Minibinder variants against a Cyanophyceae nucleotidyl transferase domain protein

The target is a polymerase nucleotidyl transferase domain-containing protein from Cyanophyceae.

Target sequence: MTITLTNIKPILTEIKQELQELYGDRLVKLILFGSHARGEANPDSDIDLLAVLKSPVSQVQEISYMSDLRVKMILEHDELVSIIPITEEDFSKRNVAFLRNIRKEGIEL

Starting minibinder: SNLEKAKKHAKESPNAEQRKVYRAAYEIMSAKDPSLDQLLVAEDFIKRLLEEPNDEERRFLGSFLKEVKAAIRKAAN

Structure prediction before any mutation:
Amino acid sequence: MTITLTNIKPILTEIKQELQELYGDRLVKLILFGSHARGEANPDSDIDLLAVLKSPVSQVQEISYMSDLRVKMILEHDELVSIIPITEEDFSKRNVAFLRNIRKEGIEL
Amino acid sequence: SNLEKAKKHAKESPNAEQRKVYRAAYEIMSAKDPSLDQLLVAEDFIKRLLEEPNDEERRFLGSFLKEVKAAIRKAAN
Repeated sequence: MTITLTNIKPILTEIKQELQELYGDRLVKLILFGSHARGEANPDSDIDLLAVLKSPVSQVQEISYMSDLRVKMILEHDELVSIIPITEEDFSKRNVAFLRNIRKEGIEL
Repeated sequence: SNLEKAKKHAKESPNAEQRKVYRAAYEIMSAKDPSLDQLLVAEDFIKRLLEEPNDEERRFLGSFLKEVKAAIRKAAN
């Protein structure tokens, strides 16, 4: 069975709201990427998100800071959600395949 | 082992932020009983490292990610 964006939209809306509460104005964009964004997701696929934040961003600190939200998604929705932080500057300027694919295929939430 | 490789990269990766991320993932996965919360953090550290892997890192981190995902599913169950 193919999973569609409609199936996960309620969870995406909740995650965005939680991140907006957590980060306020620091949250510039939230972008869905990976198999869900490509329409290739199956029931076991992670929900992959890129959180574009205002500087400064420490990868270790921000990923750790968002972990309670990720636990909540597993416990309440049985969904594995991954949230990768990046600065506005890196998202706009870094020229690596990972970010090029997200700019091409990602879905801004 | 994936832990040995993570420890090596934590010392030897040329990028300072990548070294910190490798070290953080290593610290979590080398612990006796990492919590679900810690395992989720480790998963995202590995996914962050997959942004810019060389060929060896791509293979190793893919394997490491599968290991961490299995630990997450076990811990969530």

All structures and outcomes here are computed predictions, not laboratory measurements.

Q: Would changing the binder's aspartate 37 to tryptophan, aspartate 44 to tyrosine and arginine 73 to isoleucine give me a better binder?

A: No, a worse one is predicted, with no reliable pose, so the starting design remains the parent, the best so far. On helix 3, Asp37 hydrogen-bonds to target Ser67, while Asp44 forms a salt bridge with target Arg70 and hydrogen-bonds to Ser82 and the Ile83 backbone. Arg73, on helix 4, only grazes the target. Losing Asp44's polar network is a plausible cause, but no replacement is tested alone.

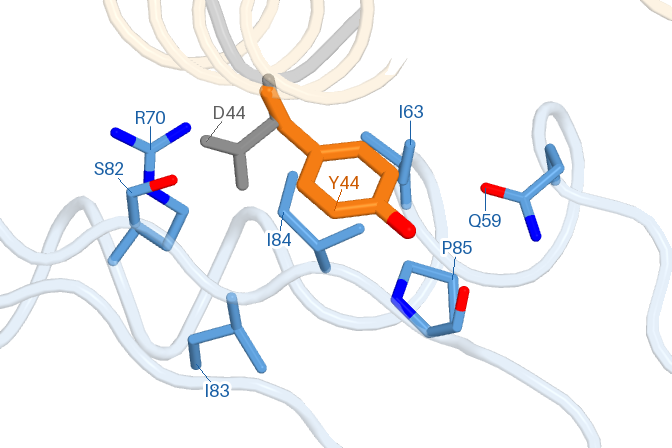
Aspartate 44 to tyrosine is overlaid on the parent's pose, with the old side chain gray, the new one orange, and target residues including Arg70, Ser82 and Ile83 blue. In every panel, a dashed line is a polar contact in that particular model; the discussion ignores those that don't recur across predictions.

Q: How does glutamate 17 to asparagine look for binding?

A: Poor; predicted binding deteriorates. Glu17, on helix 2, rests against target Gln59 and hydrogen-bonds to its backbone. Asparagine may be too short to do so, though the variant's pose is too uncertain to tell.

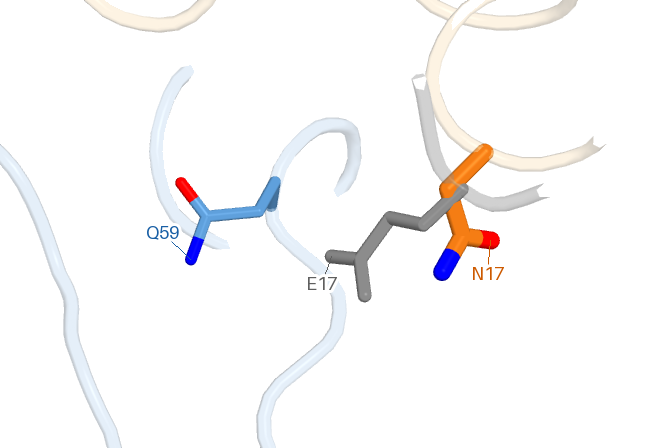
Glutamate 17 to asparagine is shown with target Gln59.

Q: Does isoleucine 72 to tyrosine cost us anything in binding?

A: Yes, modelled binding weakens. Ile72, on helix 4, only brushes target Ile74 and Leu80. The variant cannot be placed reliably, and such light contacts do not explain the loss.

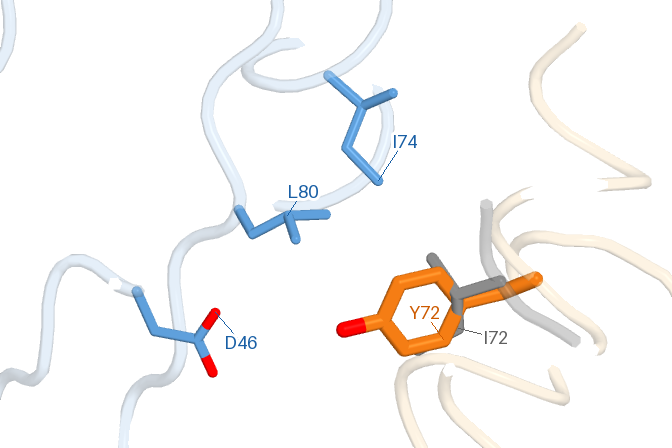
Isoleucine 72 to tyrosine is shown with target Asp46, Ile74 and Leu80.

Q: Up, down, or flat: how does leucine 40 to glutamate affect binding?

A: Flat, by prediction, so the parent stays. Leu40, on helix 3, lies against target Arg70, Val71 and Ile74. Glu40 forms a salt bridge with Arg70 and a hydrogen bond to target Ser67, but the binder shifts and helix 2 loses contacts with target Gln59 and Val60. Gains and losses may cancel.

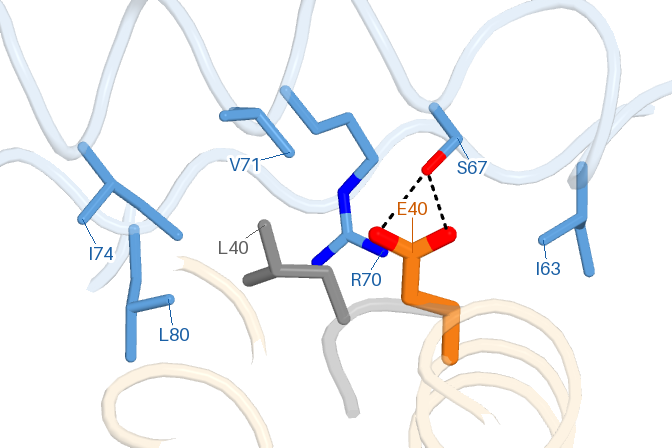
Leucine 40 to glutamate is shown with target Ser67, Arg70, Val71 and Ile74.

Q: Does valine 41 to aspartate represent an improvement in binding?

A: Yes, a predicted improvement, and this variant becomes the parent. Val41, on helix 3, scarcely reaches the target. Asp41 meets target Ile63, hydrogen-bonds to Ser64 and Ser67, and pairs with Arg70. A carboxylate seems to suit this polar patch enough to outweigh losing binder Asp37's bond to Ser67 and binder Glu43's salt bridge with Arg70.

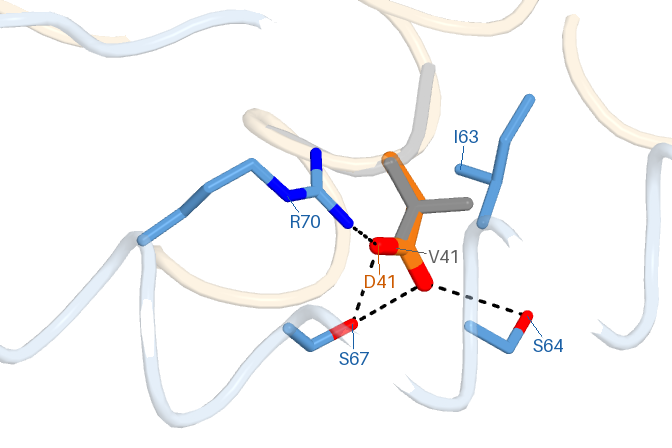
Valine 41 to aspartate is shown with target Ile63, Ser64, Ser67 and Arg70.

Q: Judge the glutamate 52 to tyrosine variant: does binding drop?

A: Yes, predicted binding drops sharply, and no dependable pose emerges. Glu52, in a loop, forms a salt bridge with target Arg94 and touches Val96. A bulky, neutral ring may suit this spot less well than an acid.

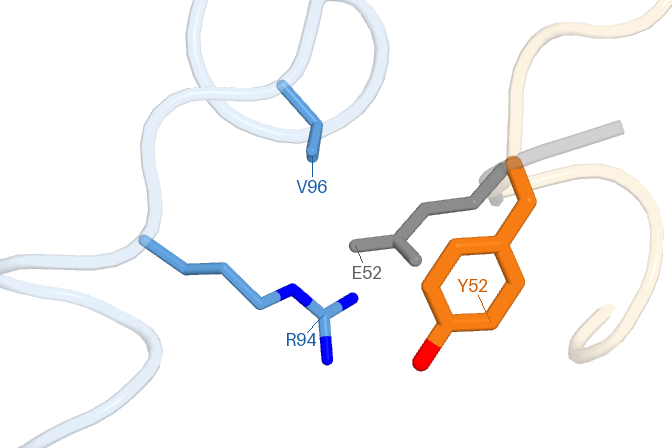
Glutamate 52 to tyrosine is overlaid on the parent's pose beside target Arg94 and Val96.

Q: Would ordering glutamate 52 to valine give me a better binder than I have now?

A: No, a far worse one is expected, again without a trustworthy pose. Valine is small, so bulk alone cannot explain both results. This parent may favor negative charge near target Arg94, or a polar residue in its loop.

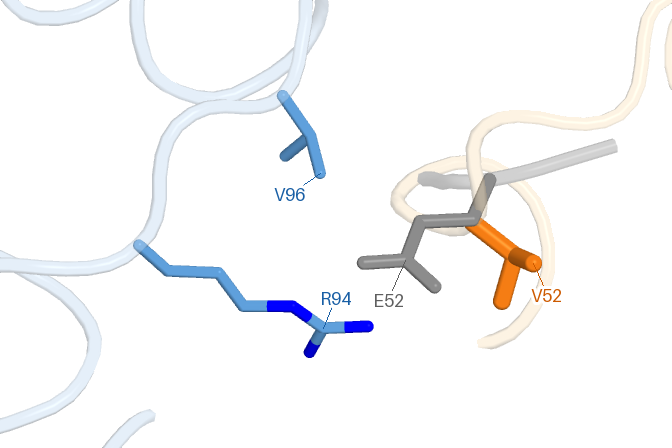
Glutamate 52 to valine is shown with target Arg94 and Val96.

Q: How does glutamate 17 to aspartate look for binding?

A: Very poor; computed binding deteriorates greatly, and the pose is uncertain. Aspartate keeps the charge but, like asparagine, is a carbon shorter. This suggests that Glu17 needs its length to reach the backbone of target Gln59.

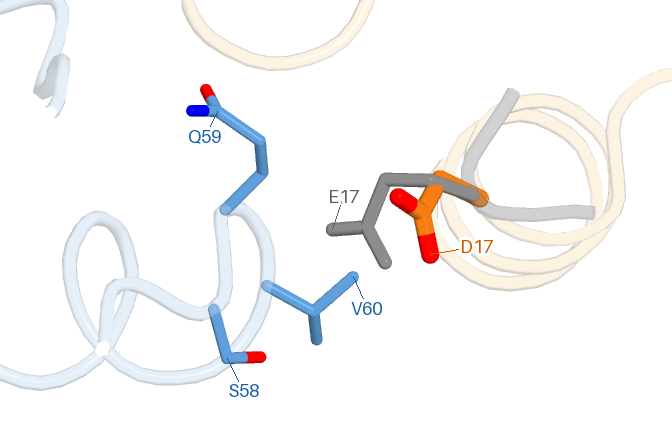
Glutamate 17 to aspartate is shown with target Ser58, Gln59 and Val60.

Q: Does glutamate 52 to aspartate cost us anything in binding?

A: No, it gains predicted binding and becomes the parent. Asp52 still touches target Val96 but gives up the salt bridge with Arg94, so that pairing appears dispensable. A shorter acid may suit the loop, though the contacts do not explain the gain.

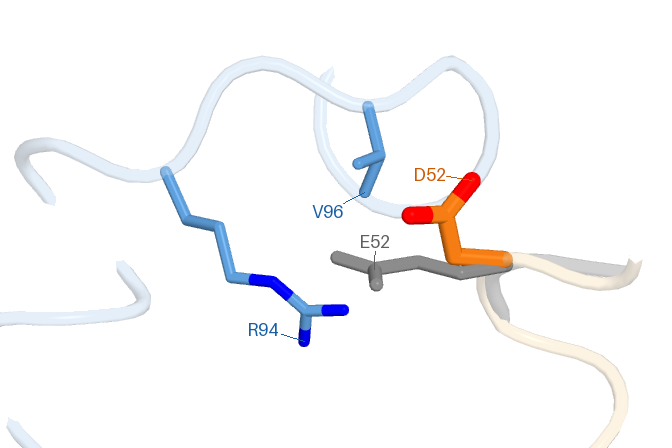
Glutamate 52 to aspartate is shown with target Arg94 and Val96.

Q: Up, down, or flat: how does arginine 48 to tyrosine affect binding?

A: Up, by a large predicted margin, making this the parent. Arg48, on helix 3, hydrogen-bonds to target Gln59 but sits near the positive Arg94. Tyr48 lies against target Gln59 and Ile84, and binder Val21 now meets Gln59 too. Relief of charge repulsion and added packing probably both help.

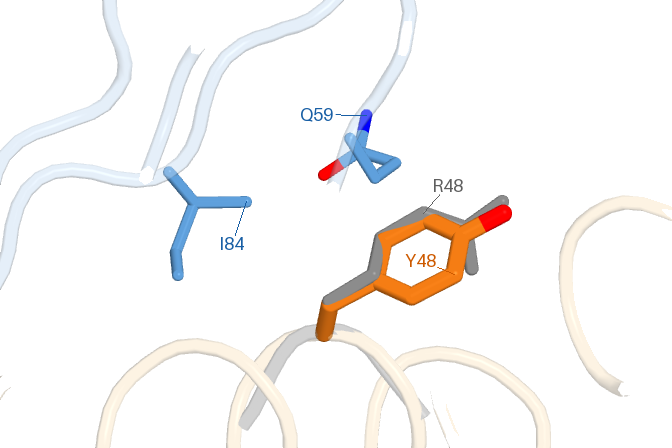
Arginine 48 to tyrosine is shown with target Gln59 and Ile84.

Q: Do leucine 40 to valine, glutamate 43 to methionine and glutamate 51 to isoleucine together represent an improvement?

A: Yes, a modelled improvement, and all three helix 3 replacements enter the parent. Val40 keeps the backbone hydrogen bond to target Arg70 but leaves Val71 and Ile74. Met43 removes a negative charge near target Asp46 and touches Ser82 as well as Leu80. Ile51 stays against target Phe98 while giving up the salt bridge with Arg94. Reduced repulsion may contribute, but no single replacement can be credited.

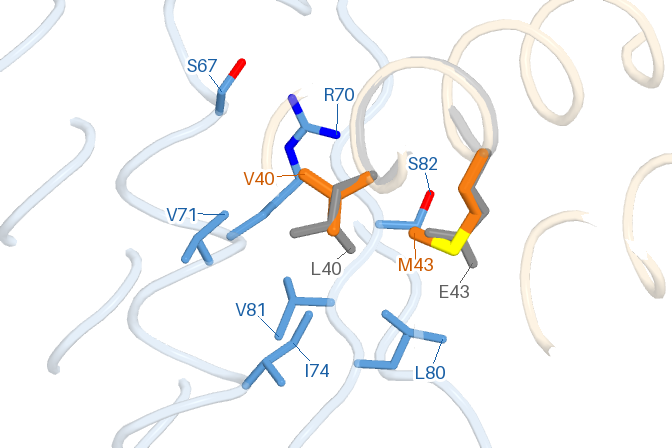
Leucine 40 to valine and glutamate 43 to methionine are shown with target Arg70, Val71, Ile74, Leu80 and Ser82.

Q: Judge the variant combining lysine 47 to alanine, tyrosine 48 to leucine and aspartate 52 to valine: does binding drop?

A: Yes, it is predicted to drop. On helix 3, Ala47 touches target Ile84 but lacks lysine's salt bridges with Asp46 and Asp48. Leu48 and Val52 still meet target Gln59 and Val96, respectively, yet binder Glu17 and Val21 lose hold of Gln59. Any of the three replacements could be responsible.

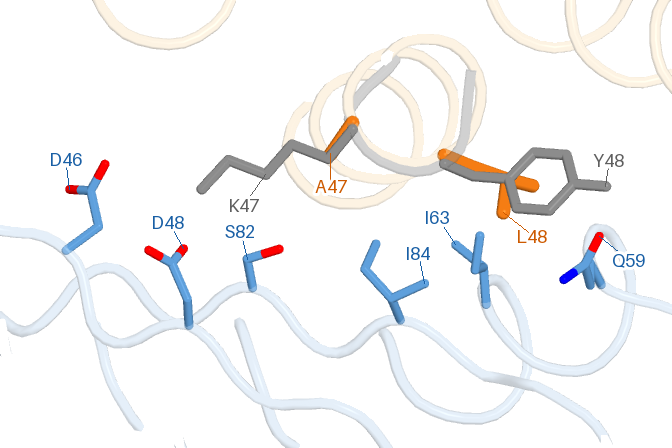
Lysine 47 to alanine and tyrosine 48 to leucine are shown with target Asp46, Asp48, Gln59 and Ile84.

Q: Would ordering alanine 76 to leucine give me a better binder than I have now?

A: No, an equivalent one is predicted, and the parent stays. On helix 4, Leu76 settles against target Ile74, which alanine hardly reaches. Meanwhile binder Ile72 loses contact with target Leu80, perhaps making an even hydrophobic trade.

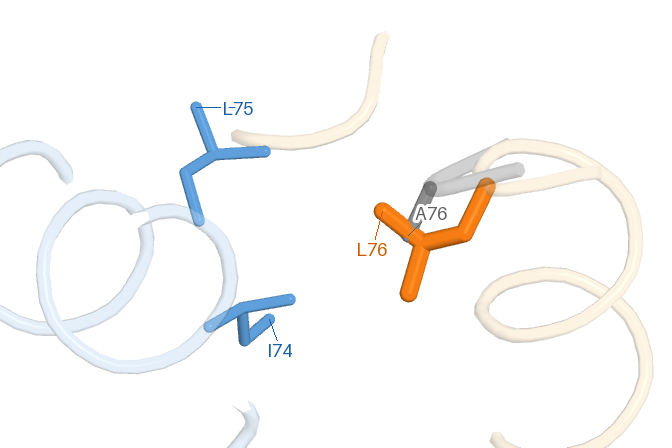
Alanine 76 to leucine is shown with target Ile74 and Leu75.

Q: How does leucine 36 to proline look for binding?

A: Unremarkable, with computed binding about unchanged, so Leu36 stays. Proline largely gives up leucine's contact with target Val71, but binder Val40 takes it over. The position lies early in helix 3, where proline is often tolerated.

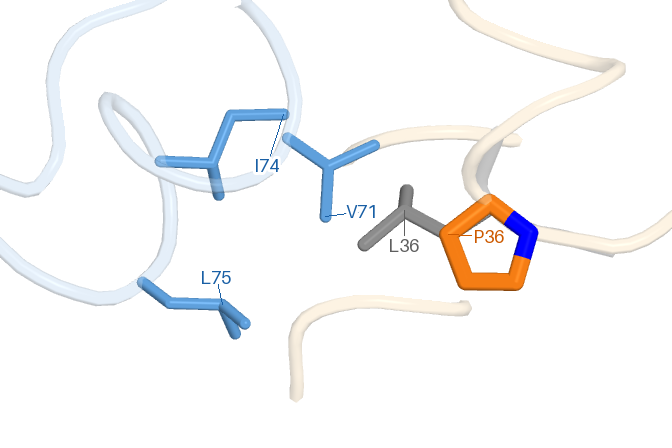
Leucine 36 to proline is shown with target Val71, Ile74 and Leu75.

Q: Does alanine 25 to isoleucine cost us anything in binding?

A: No cost; predicted binding holds, and the parent is retained. Neither side chain at this helix 2 position contacts the target consistently. Binder Lys47 and Tyr48 pick up target Ile84 while binder Ala24 leaves target Val60, apparently with little net effect.

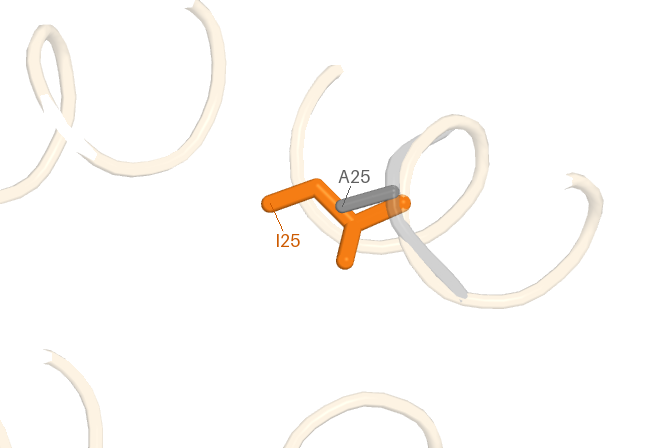
Alanine 25 to isoleucine is shown, with no target residue near enough to draw.

Q: Up, down, or flat: how does phenylalanine 45 to methionine affect binding?

A: Flat, as modelled, so Phe45 stays. Its ring, on helix 3, rests on target Val60 and Ile63, which methionine only skims. Close packing here seems not to be essential.

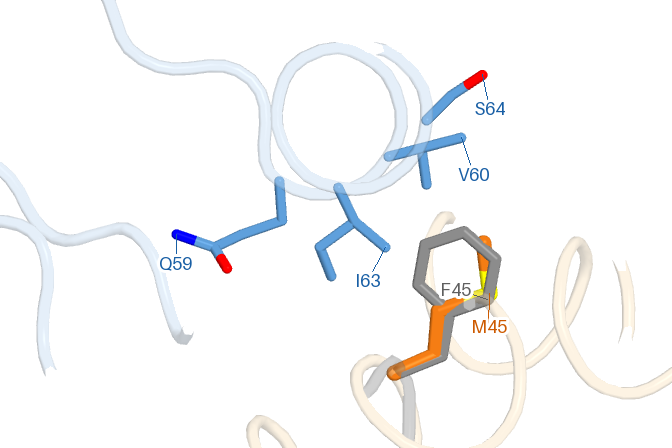
Phenylalanine 45 to methionine is shown with target Gln59, Val60, Ile63 and Ser64.

The best design overall carries Val40, Asp41, Met43, Tyr48, Ile51 and Asp52, and is predicted to bind far better than the starting one.

Its sequence: SNLEKAKKHAKESPNAEQRKVYRAAYEIMSAKDPSLDQLVDAMDFIKYLLIDPNDEERRFLGSFLKEVKAAIRKAAN

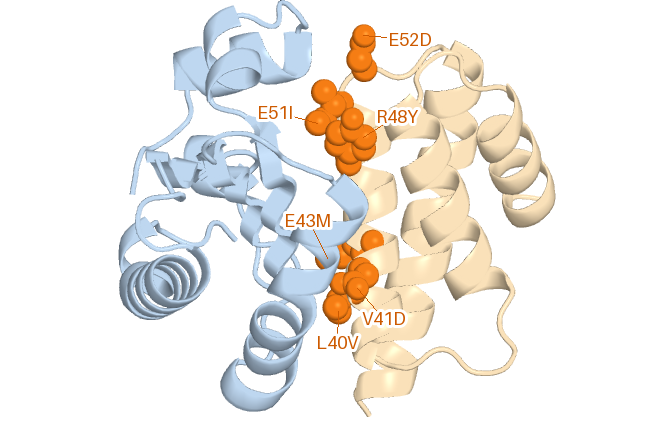
The whole final complex shows the target in pale blue, the binder in pale orange, and side chains that differ from the start as orange spheres.

The predictions favor an interface carried by binder helix 3, with charges complementary to the target's. Short acids at 41 and 44 engage target Arg70 and nearby serines, while Lys47 pairs with target Asp46 and Asp48. At binder position 48, tyrosine against target Gln59 is much preferred to arginine. Val40, Met43 and Ile51, favored as a group, set nonpolar side chains against target Arg70, Leu80 and Phe98. Outside that helix, the binder does best with glutamate's reach at 17 and an acid at 52, preferably aspartate.

The predictions argue against shortening Glu17, putting tyrosine or valine at 52, or putting tyrosine at 72. Replacing Asp44 or Lys47 also looks risky, although each is changed only in combination. Larger hydrophobic residues at 25 and 76 bring no expected gain.